# Reading a minibinder's interface with arsenate reductase

The binder covers a largely polar surface of bacterial arsenate reductase. On one side, loops and a nearby helix bring together a cluster of arginines and a lysine. Beside them runs a ridge of asparagine, proline, glutamine and glutamate. The 68-residue helical minibinder lays its second helix across the basic cluster and its first along the ridge.

Target sequence: MQKITIYHNPQCSKSRKTLEILQNKGLDPVIIEYLKTPLNMEQLNALRSHFALEDFVRTNEPIFQELGLSLDNEAQVLQAMLKEPRLMQRPIVTLKDKAIIGRPPENVLALIVE

Starting binder sequence: SRRAERRIERKYRIFMNAVREKRRRAERSGRPFDMQAQVEDYEDDVDEARPEERPYFEKHLRRLRRQQ

Predicted structure:
Amino acid sequence: MQKITIYHNPQCSKSRKTLEILQNKGLDPVIIEYLKTPLNMEQLNALRSHFALEDFVRTNEPIFQELGLSLDNEAQVLQAMLKEPRLMQRPIVTLKDKAIIGRPPENVLALIVE
Amino acid sequence: SRRAERRIERKYRIFMNAVREKRRRAERSGRPFDMQAQVEDYEDDVDEARPEERPYFEKHLRRLRRQQ
């Protein structure tokens, strides 16, 4: 009955392991491949609100430096993320009004309350 | 190849710049810096690497692991 969503990158081993944990628990997560179906600003803000900006953004992506981004300018970073979704940390798993980054993948177990 | 090596070295320099900046921000805010999380981020690059690029990423990963 619980609806879990995973913002998933199949190329990322931690994203794959996180999805595996959810499936092994008998959950049927909604899988959003955000690199193929980019999030809009409303979705990004909702996810962003759960984490510190430095945890939400992948600053080690070359595009971060190429665009001259800084964590001191959140609006600029989120605006860039609309066009460059690889800037977003992954995987993100949501359940109801809670969210967690699956790094390490086992962190998602904290969302699963029985 | 030399082109692959240069691309991966550039990517590593960018990665290390980001690591150093994260360390500085943690120090300014009095928060602990998590080096292991940075190493795990780089493991993503190894996982995603093309076969010709992987040895260069693995060299960097070994270097990062020694610094822990």
């Amino acid at each position: 009955m619980q609806k879990i969503t995973i913002y998933h990158n199949p190329q990322c081993s931690k994203s794959r392991k996180t999805l595996e944990i959810l499936q092994n628990k008998g959950l049927d997560p909604v899988i959003i491949e955000y690199l193929k179906t980019p999030l809009n600003m409303e979705q990004l803000n909702a996810l962003r609100s759960h984490f510190a900006l430095e945890d939400f953004v992948r600053t080690n992506e070359p595009i971060f430096q190429e665009l001259g981004l800084s964590l001191d300018n959140e609006a600029q970073v989120l605006q860039a993320m609309l066009k460059e979704p690889r800037l977003m940390q992954r995987p993100i798993v949501t359940l109801k009004d809670k969210a967690i980054i699956g790094r390490p993948p086992e962190n998602v177990l904290a969302l699963i309350v029985e | 190849s030399r082109r692959a090596e240069r691309r991966i070295e550039r990517k590593y320099r960018i990665f290390m710049n980001a690591v150093r900046e994260k360390r500085r921000r943690a120090e300014r805010s009095g928060r602990p810096f998590d080096m292991q999380a940075q190493v795990e981020d780089y493991e993503d690059d190894v996982d995603e690497a093309r076969p010709e690029e992987r040895p260069y990423f693995e060299k960097h990963l070994r270097r990062l692991r020694r610094q822990q």

Every structure and outcome here comes from a prediction model, and none has been measured in a laboratory. Each candidate is made from the current lead and compared with it.

## Helix 1 and the ridge around target P62

For I14F with K22S, the model expects binding to fall. In the starting binder, I14 rests against the target's P62 and Q65, while K22 only grazes target T59. The candidate has no reliable predicted placement, so there are no new contacts to inspect, and either change could be responsible.

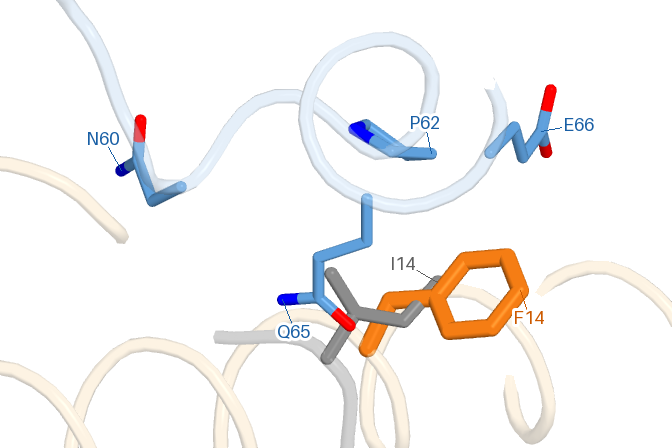
Binder change I14F near target N60, P62, Q65 and E66, with the old side chain gray, the new one orange and target residues blue, as in all close-ups. Here and below, any dashes link polar atoms that lie close in one sampled model; the text goes by what most predictions agree on, which may be fewer bonds.

If the binder takes on K11Y and I14Y, its engagement with the target will likely be preserved. Binder Y11 meets target P62 as the lysine did. Y14 keeps the isoleucine's partners, reaches target E66 and hydrogen-bonds through its backbone to target Q65. Elsewhere, binder E43 loses its salt bridge to target K14. Position 14 appears to have room for a ring, but the starting design remains the current lead.

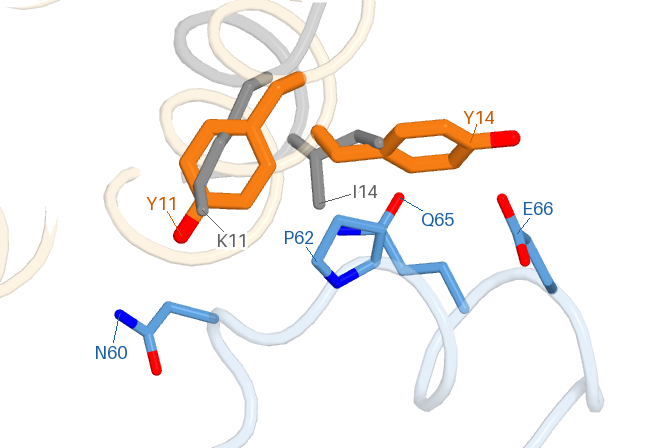
Binder changes I14Y and K11Y beside target N60, P62, Q65 and E66.

## Helix 2 and the basic cluster

Carrying I14V and E48R, the complex appears less stable than the current lead, and the model cannot settle on an arrangement. Valine shortens the binder side chain lying on target P62 and Q65. Binder E48 had touched target Q11 and paired with target R90, so an arginine there plausibly turns attraction into repulsion.

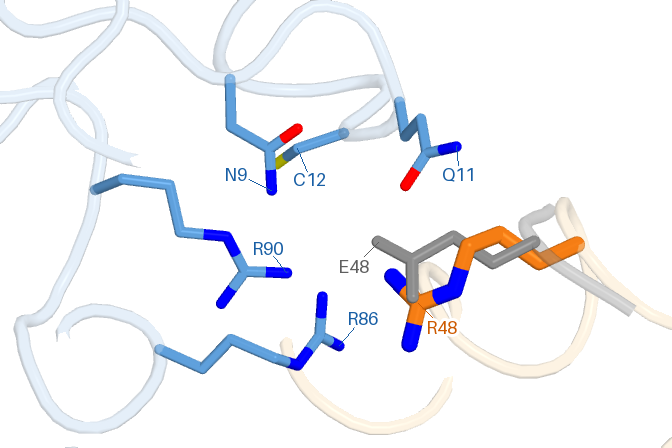
Binder change E48R with target N9, Q11, C12, R86 and R90.

For K11D with E40D, predicted binding rises. Binder D11 still touches target P62, and D40 still lies against target K14, though without the earlier backbone hydrogen bond. The gains come next door, where binder D41 adds salt bridges to target R58 and R90 and a hydrogen bond to target N60. A shorter neighbour or a more negative binder may help seat helix 2. Both changes enter the current lead.

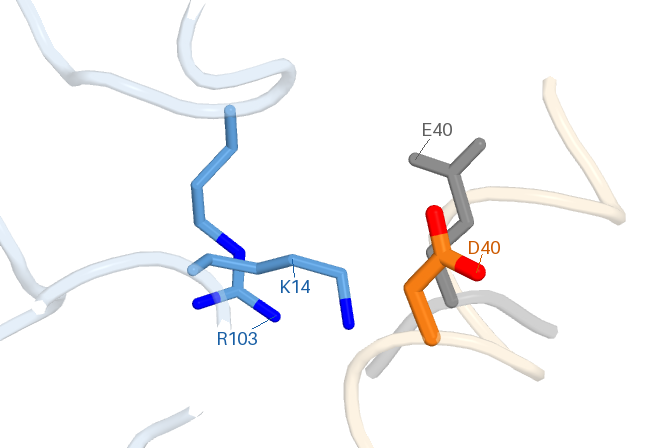
Binder change E40D near target K14 and R103.

With R25L and D44K, engagement will likely be severely impaired. Binder R25 had formed a salt bridge with target E54. Binder D44 had sat against target C12, hydrogen-bonded to S13 and paired with R103. No dependable pose remains. Both changes remove an ion pair, and the lysine also puts positive charge where the target is already positive, a likely source of trouble.

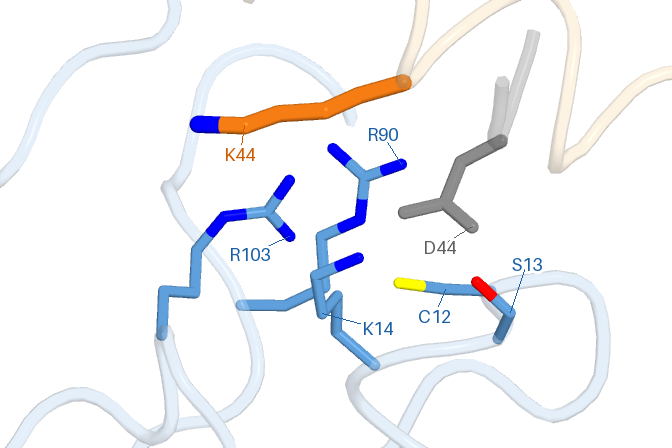
Binder change D44K among target C12, S13, K14, R90 and R103.

Carrying R10N, E43V and E48V, the modelled complex appears less stable. The original binder residues formed salt bridges with target E66, K14 and R86, respectively, and E48 also met target N9 and Q11. None of the neutral replacements holds a lasting contact. Binder D41 and D44 lose partners too, suggesting that these outer charges help position the centre.

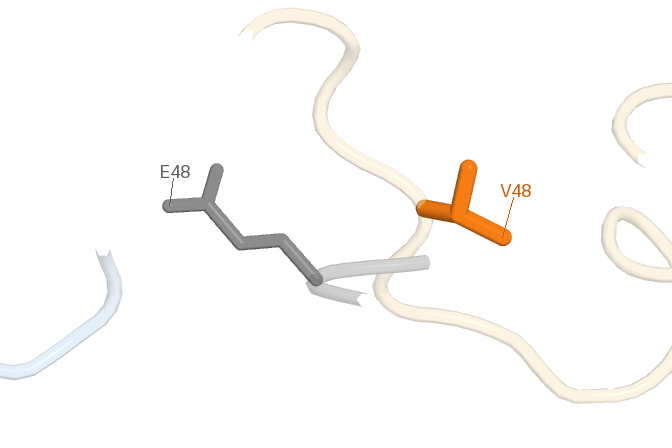
Binder change E48V, with the old binder laid onto the new pose and no target residue close enough to draw.

For Q38N with D41E, the model expects binding to rise. Binder position 38 has no persistent target contact before or after. E41 keeps the aspartate's salt bridges to target R58, R90 and R103, and leans on target N60 instead of hydrogen-bonding to it. Such similar contacts do not explain the gain. Both changes are carried forward.

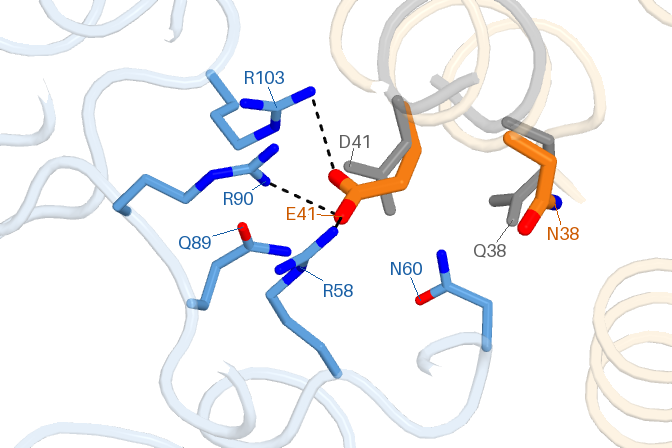
Binder changes D41E and Q38N with target R58, N60, Q89, R90 and R103.

## Where helix 2 meets target S13 and E61

If the binder takes on D47E, R50P and L64V, its engagement will likely stay about the same. Binder D47 only brushed target Q11 and S13, whereas the longer glutamate reaches target R16 for a salt bridge. Binder positions 50 and 64 make no regular target contact in either form. The new ion pair brings no net gain, and the current lead stands.

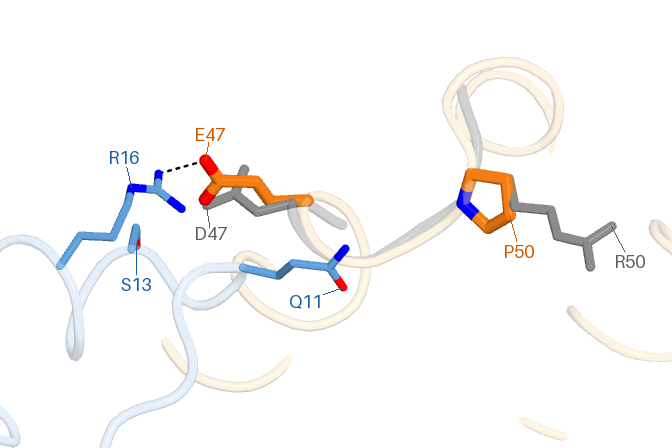
Binder changes D47E and R50P near target Q11, S13 and R16.

Carrying D45F and D47E, the complex appears less stable than the current lead. Binder position 45 trades a salt bridge with target R58 for aromatic packing against target N60, E61 and P62. E47 now hydrogen-bonds to target S13, while binder D44 loses its bond to that serine's backbone. Binder E41 lets go of target N60 and R90, so the ring may be disturbing the neighbouring acids.

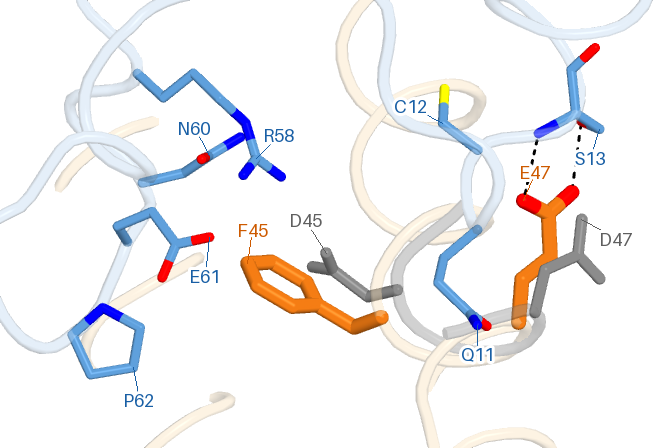
Binder changes D45F and D47E with target S13, R58, N60, E61 and P62.

For R3A together with D45F and D47E, the model expects binding to fall. Binder position 3 stays clear of the target as either residue. F45 again gives up target R58, lying against E61 and P62. E47 bonds to target S13, while binder D44 gains target R90 but loses S13 and K14. Adding R3A does not rescue this pair.

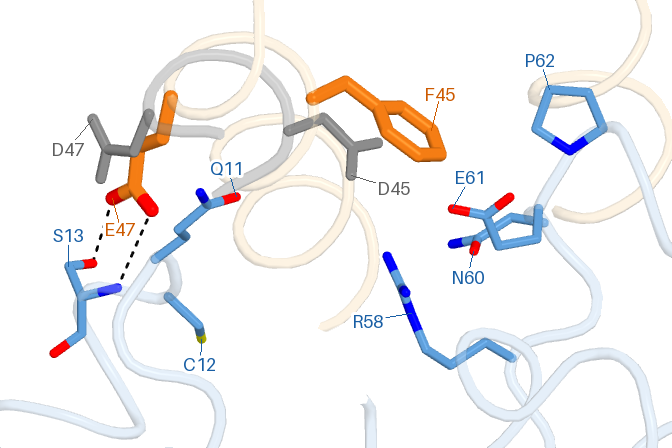
Binder changes D45F and D47E with target Q11, S13, R58, E61 and P62.

With R3A, E41D and D45F, engagement will likely be enhanced. Binder A3 remains off the interface, and F45 exchanges target R58 for contact with E61. The restored D41 drops target R90 but keeps R58 and R103, hydrogen-bonds to N60 and Q89, and adds a bond from its own backbone to R58. Binder D44 moves from target S13 toward R58 and R90, perhaps covering for the acid removed at 45.

This candidate differs from the previous one only in having aspartate rather than glutamate at binder positions 41 and 47. The phenylalanine therefore seems to suit a helix with shorter acids around it. All three changes pass into the current lead.

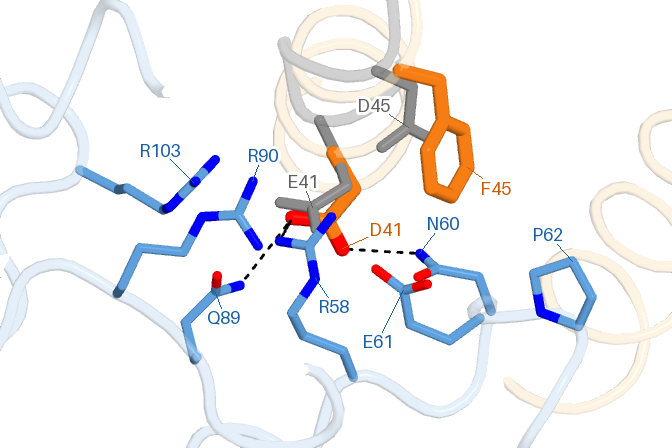
Binder changes E41D and D45F with target R58, N60, E61, Q89, R90 and R103.

## Around target N60 and out to the edges

Carrying A18V and D41A, the predicted complex appears less stable. Binder A41 still touches target N60, but a methyl group cannot replace the aspartate's salt bridges and hydrogen bonds. Binder position 18 shifts from target N60 to Q65, and binder D11 and I14 lose their hold on the ridge. New hydrogen bonds from binder K22 and N38 evidently do not compensate.

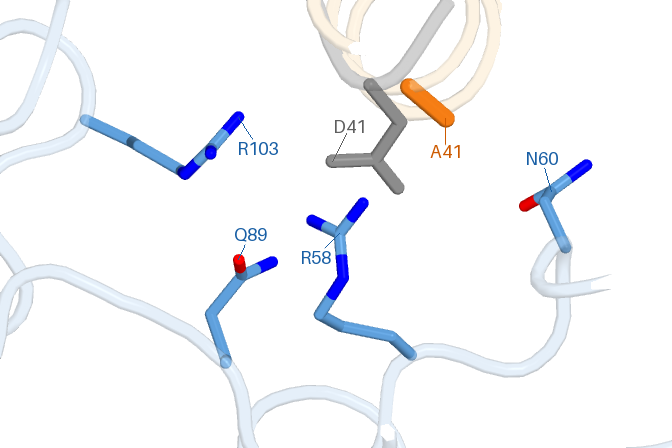
Binder change D41A near target R58, N60, Q89 and R103.

For F15Y with A18H, the model expects binding to fall sharply. Binder Y15 meets target N60 as the phenylalanine did, but H18 leaves N60 to contact and hydrogen-bond with target Q65. Again binder D11 loses target P62 and I14 loses Q65. The resemblance to the valine candidate suggests that extra bulk at position 18 displaces helix 1.

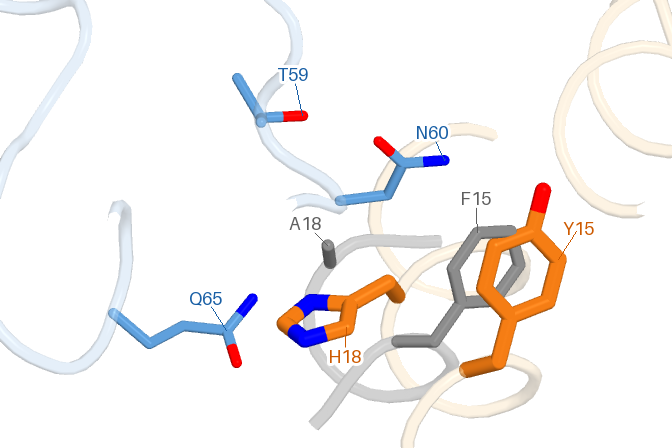
Binder changes A18H and F15Y beside target T59, N60 and Q65.

If the binder takes on R25S and D40N, its engagement will likely be preserved. Binder S25 gives up the arginine's salt bridge to target E54 and its contact with L71. N40 keeps the aspartate's packing and backbone hydrogen bond with target K14, neither of which needs a charge. The current lead stays. Since R25 looks dispensable here, D44K becomes the likelier cause of the earlier loss alongside R25L.

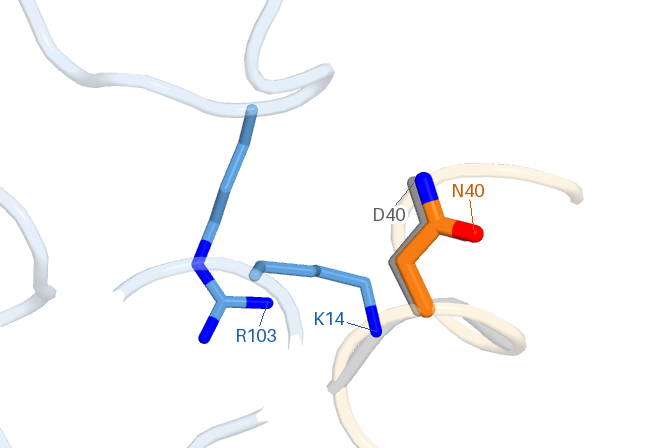
Binder change D40N near target K14 and R103.

Carrying F45M and P55R, the complex appears less stable than the current lead. Binder M45 touches target E61 just as the ring did, and position 55, in helix 3, has no sustained target contact either way. The contacts leave the decline unexplained. A flexible methionine may fit less snugly, or replacing the proline may affect the binder's fold.

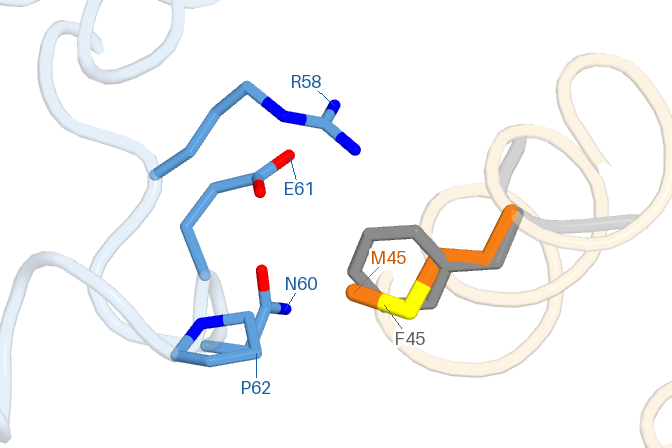
Binder change F45M with target R58, N60, E61 and P62.

For F15T with D47M, predicted binding falls steeply. The small threonine hardly reaches target N60, which binder F15 had covered. Methionine cannot reproduce the hydrogen bonds that binder D47 makes to target S13 in the current lead. Binder D41 also loses hydrogen bonds to target R58 and N60, so the disturbance seems to spread into the centre.

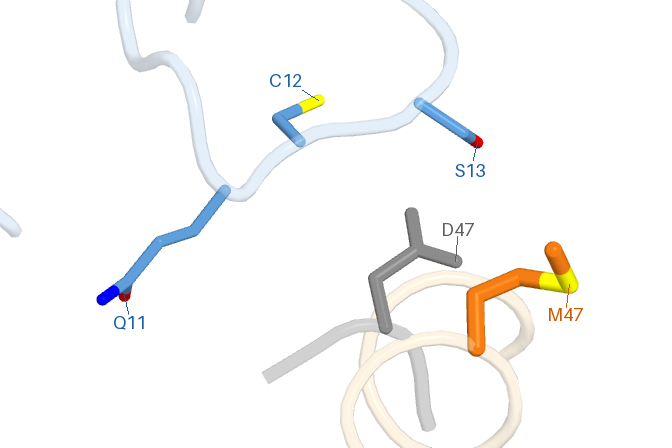
Binder change D47M near target Q11, C12 and S13.

With D47E and P55F, engagement will likely hold about level. Binder E47 keeps the hydrogen bonds to the side chain and backbone of target S13 and adds packing there, while F55, like the proline, stays off the target. A few polar contacts lapse elsewhere, including binder D44 with target K14. Either acid seems workable at 47, and the current lead is unchanged.

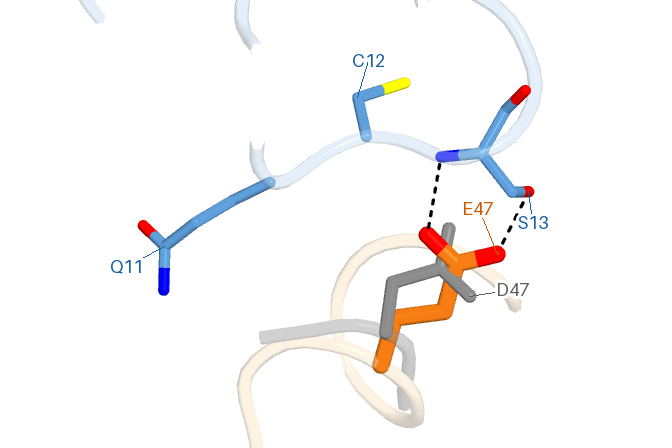
Binder change D47E near target Q11, C12 and S13.

Carrying A18K, K22Q and D40N, the complex appears far less stable, with no trustworthy predicted pose. Binder A18 had sat against target N60, K22 had skimmed target T59 and N60, and D40 had met target K14. Because D40N was tolerated earlier, suspicion falls on helix 1, particularly the long lysine at 18, though K22Q cannot be excluded.

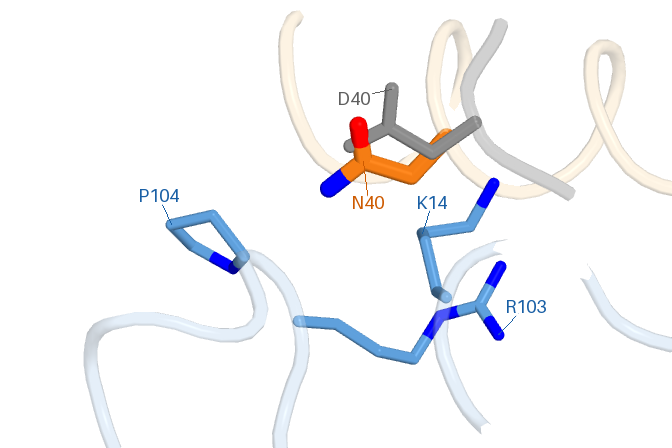
Binder change D40N with target K14, R103 and P104.

## What this surface asks of a binder

The best design is the candidate made with R3A, E41D and D45F. It differs from the start by R3A, K11D, Q38N, E40D and D45F, and its confidently modelled interface is predicted to be far better.

Final binder sequence: SRAAERRIERDYRIFMNAVREKRRRAERSGRPFDMQANVDDYEDFVDEARPEERPYFEKHLRRLRRQQ

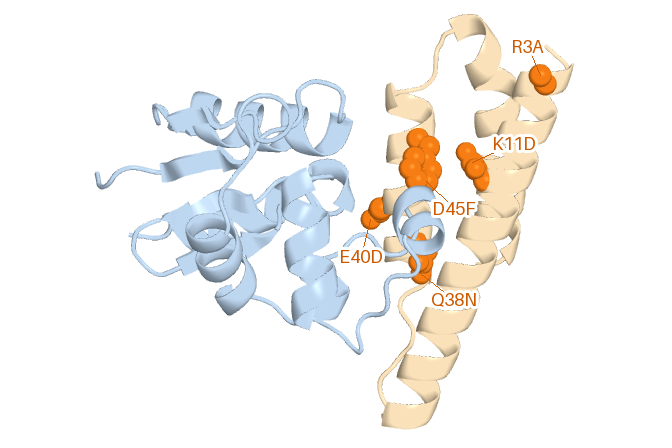
The whole final complex, with the target pale blue, the binder pale orange and side chains that differ from the start as orange spheres.

The predictions favor an acidic face on helix 2. Binder D41 and D44 carry its centre, between them pairing with target K14, R58, R90 and R103. Around them, binder E43 pairs with target K14, an acid at 47 bonds to S13, and E48 meets N9 and R90. Binder position 40 accepts aspartate or asparagine. Phenylalanine at 45, against target E61, is favored in the company of D41 and D47.

On helix 1, the predictions favor a large side chain such as F15 and a small one such as A18 against target N60, with D11 and I14 resting on target P62 and Q65. They argue against positive or nonpolar replacements for the acids at binder positions 41, 43, 44, 47 and 48, against shrinking 15, and against enlarging 18. Since every candidate combines changes, these preferences for single positions remain inferences.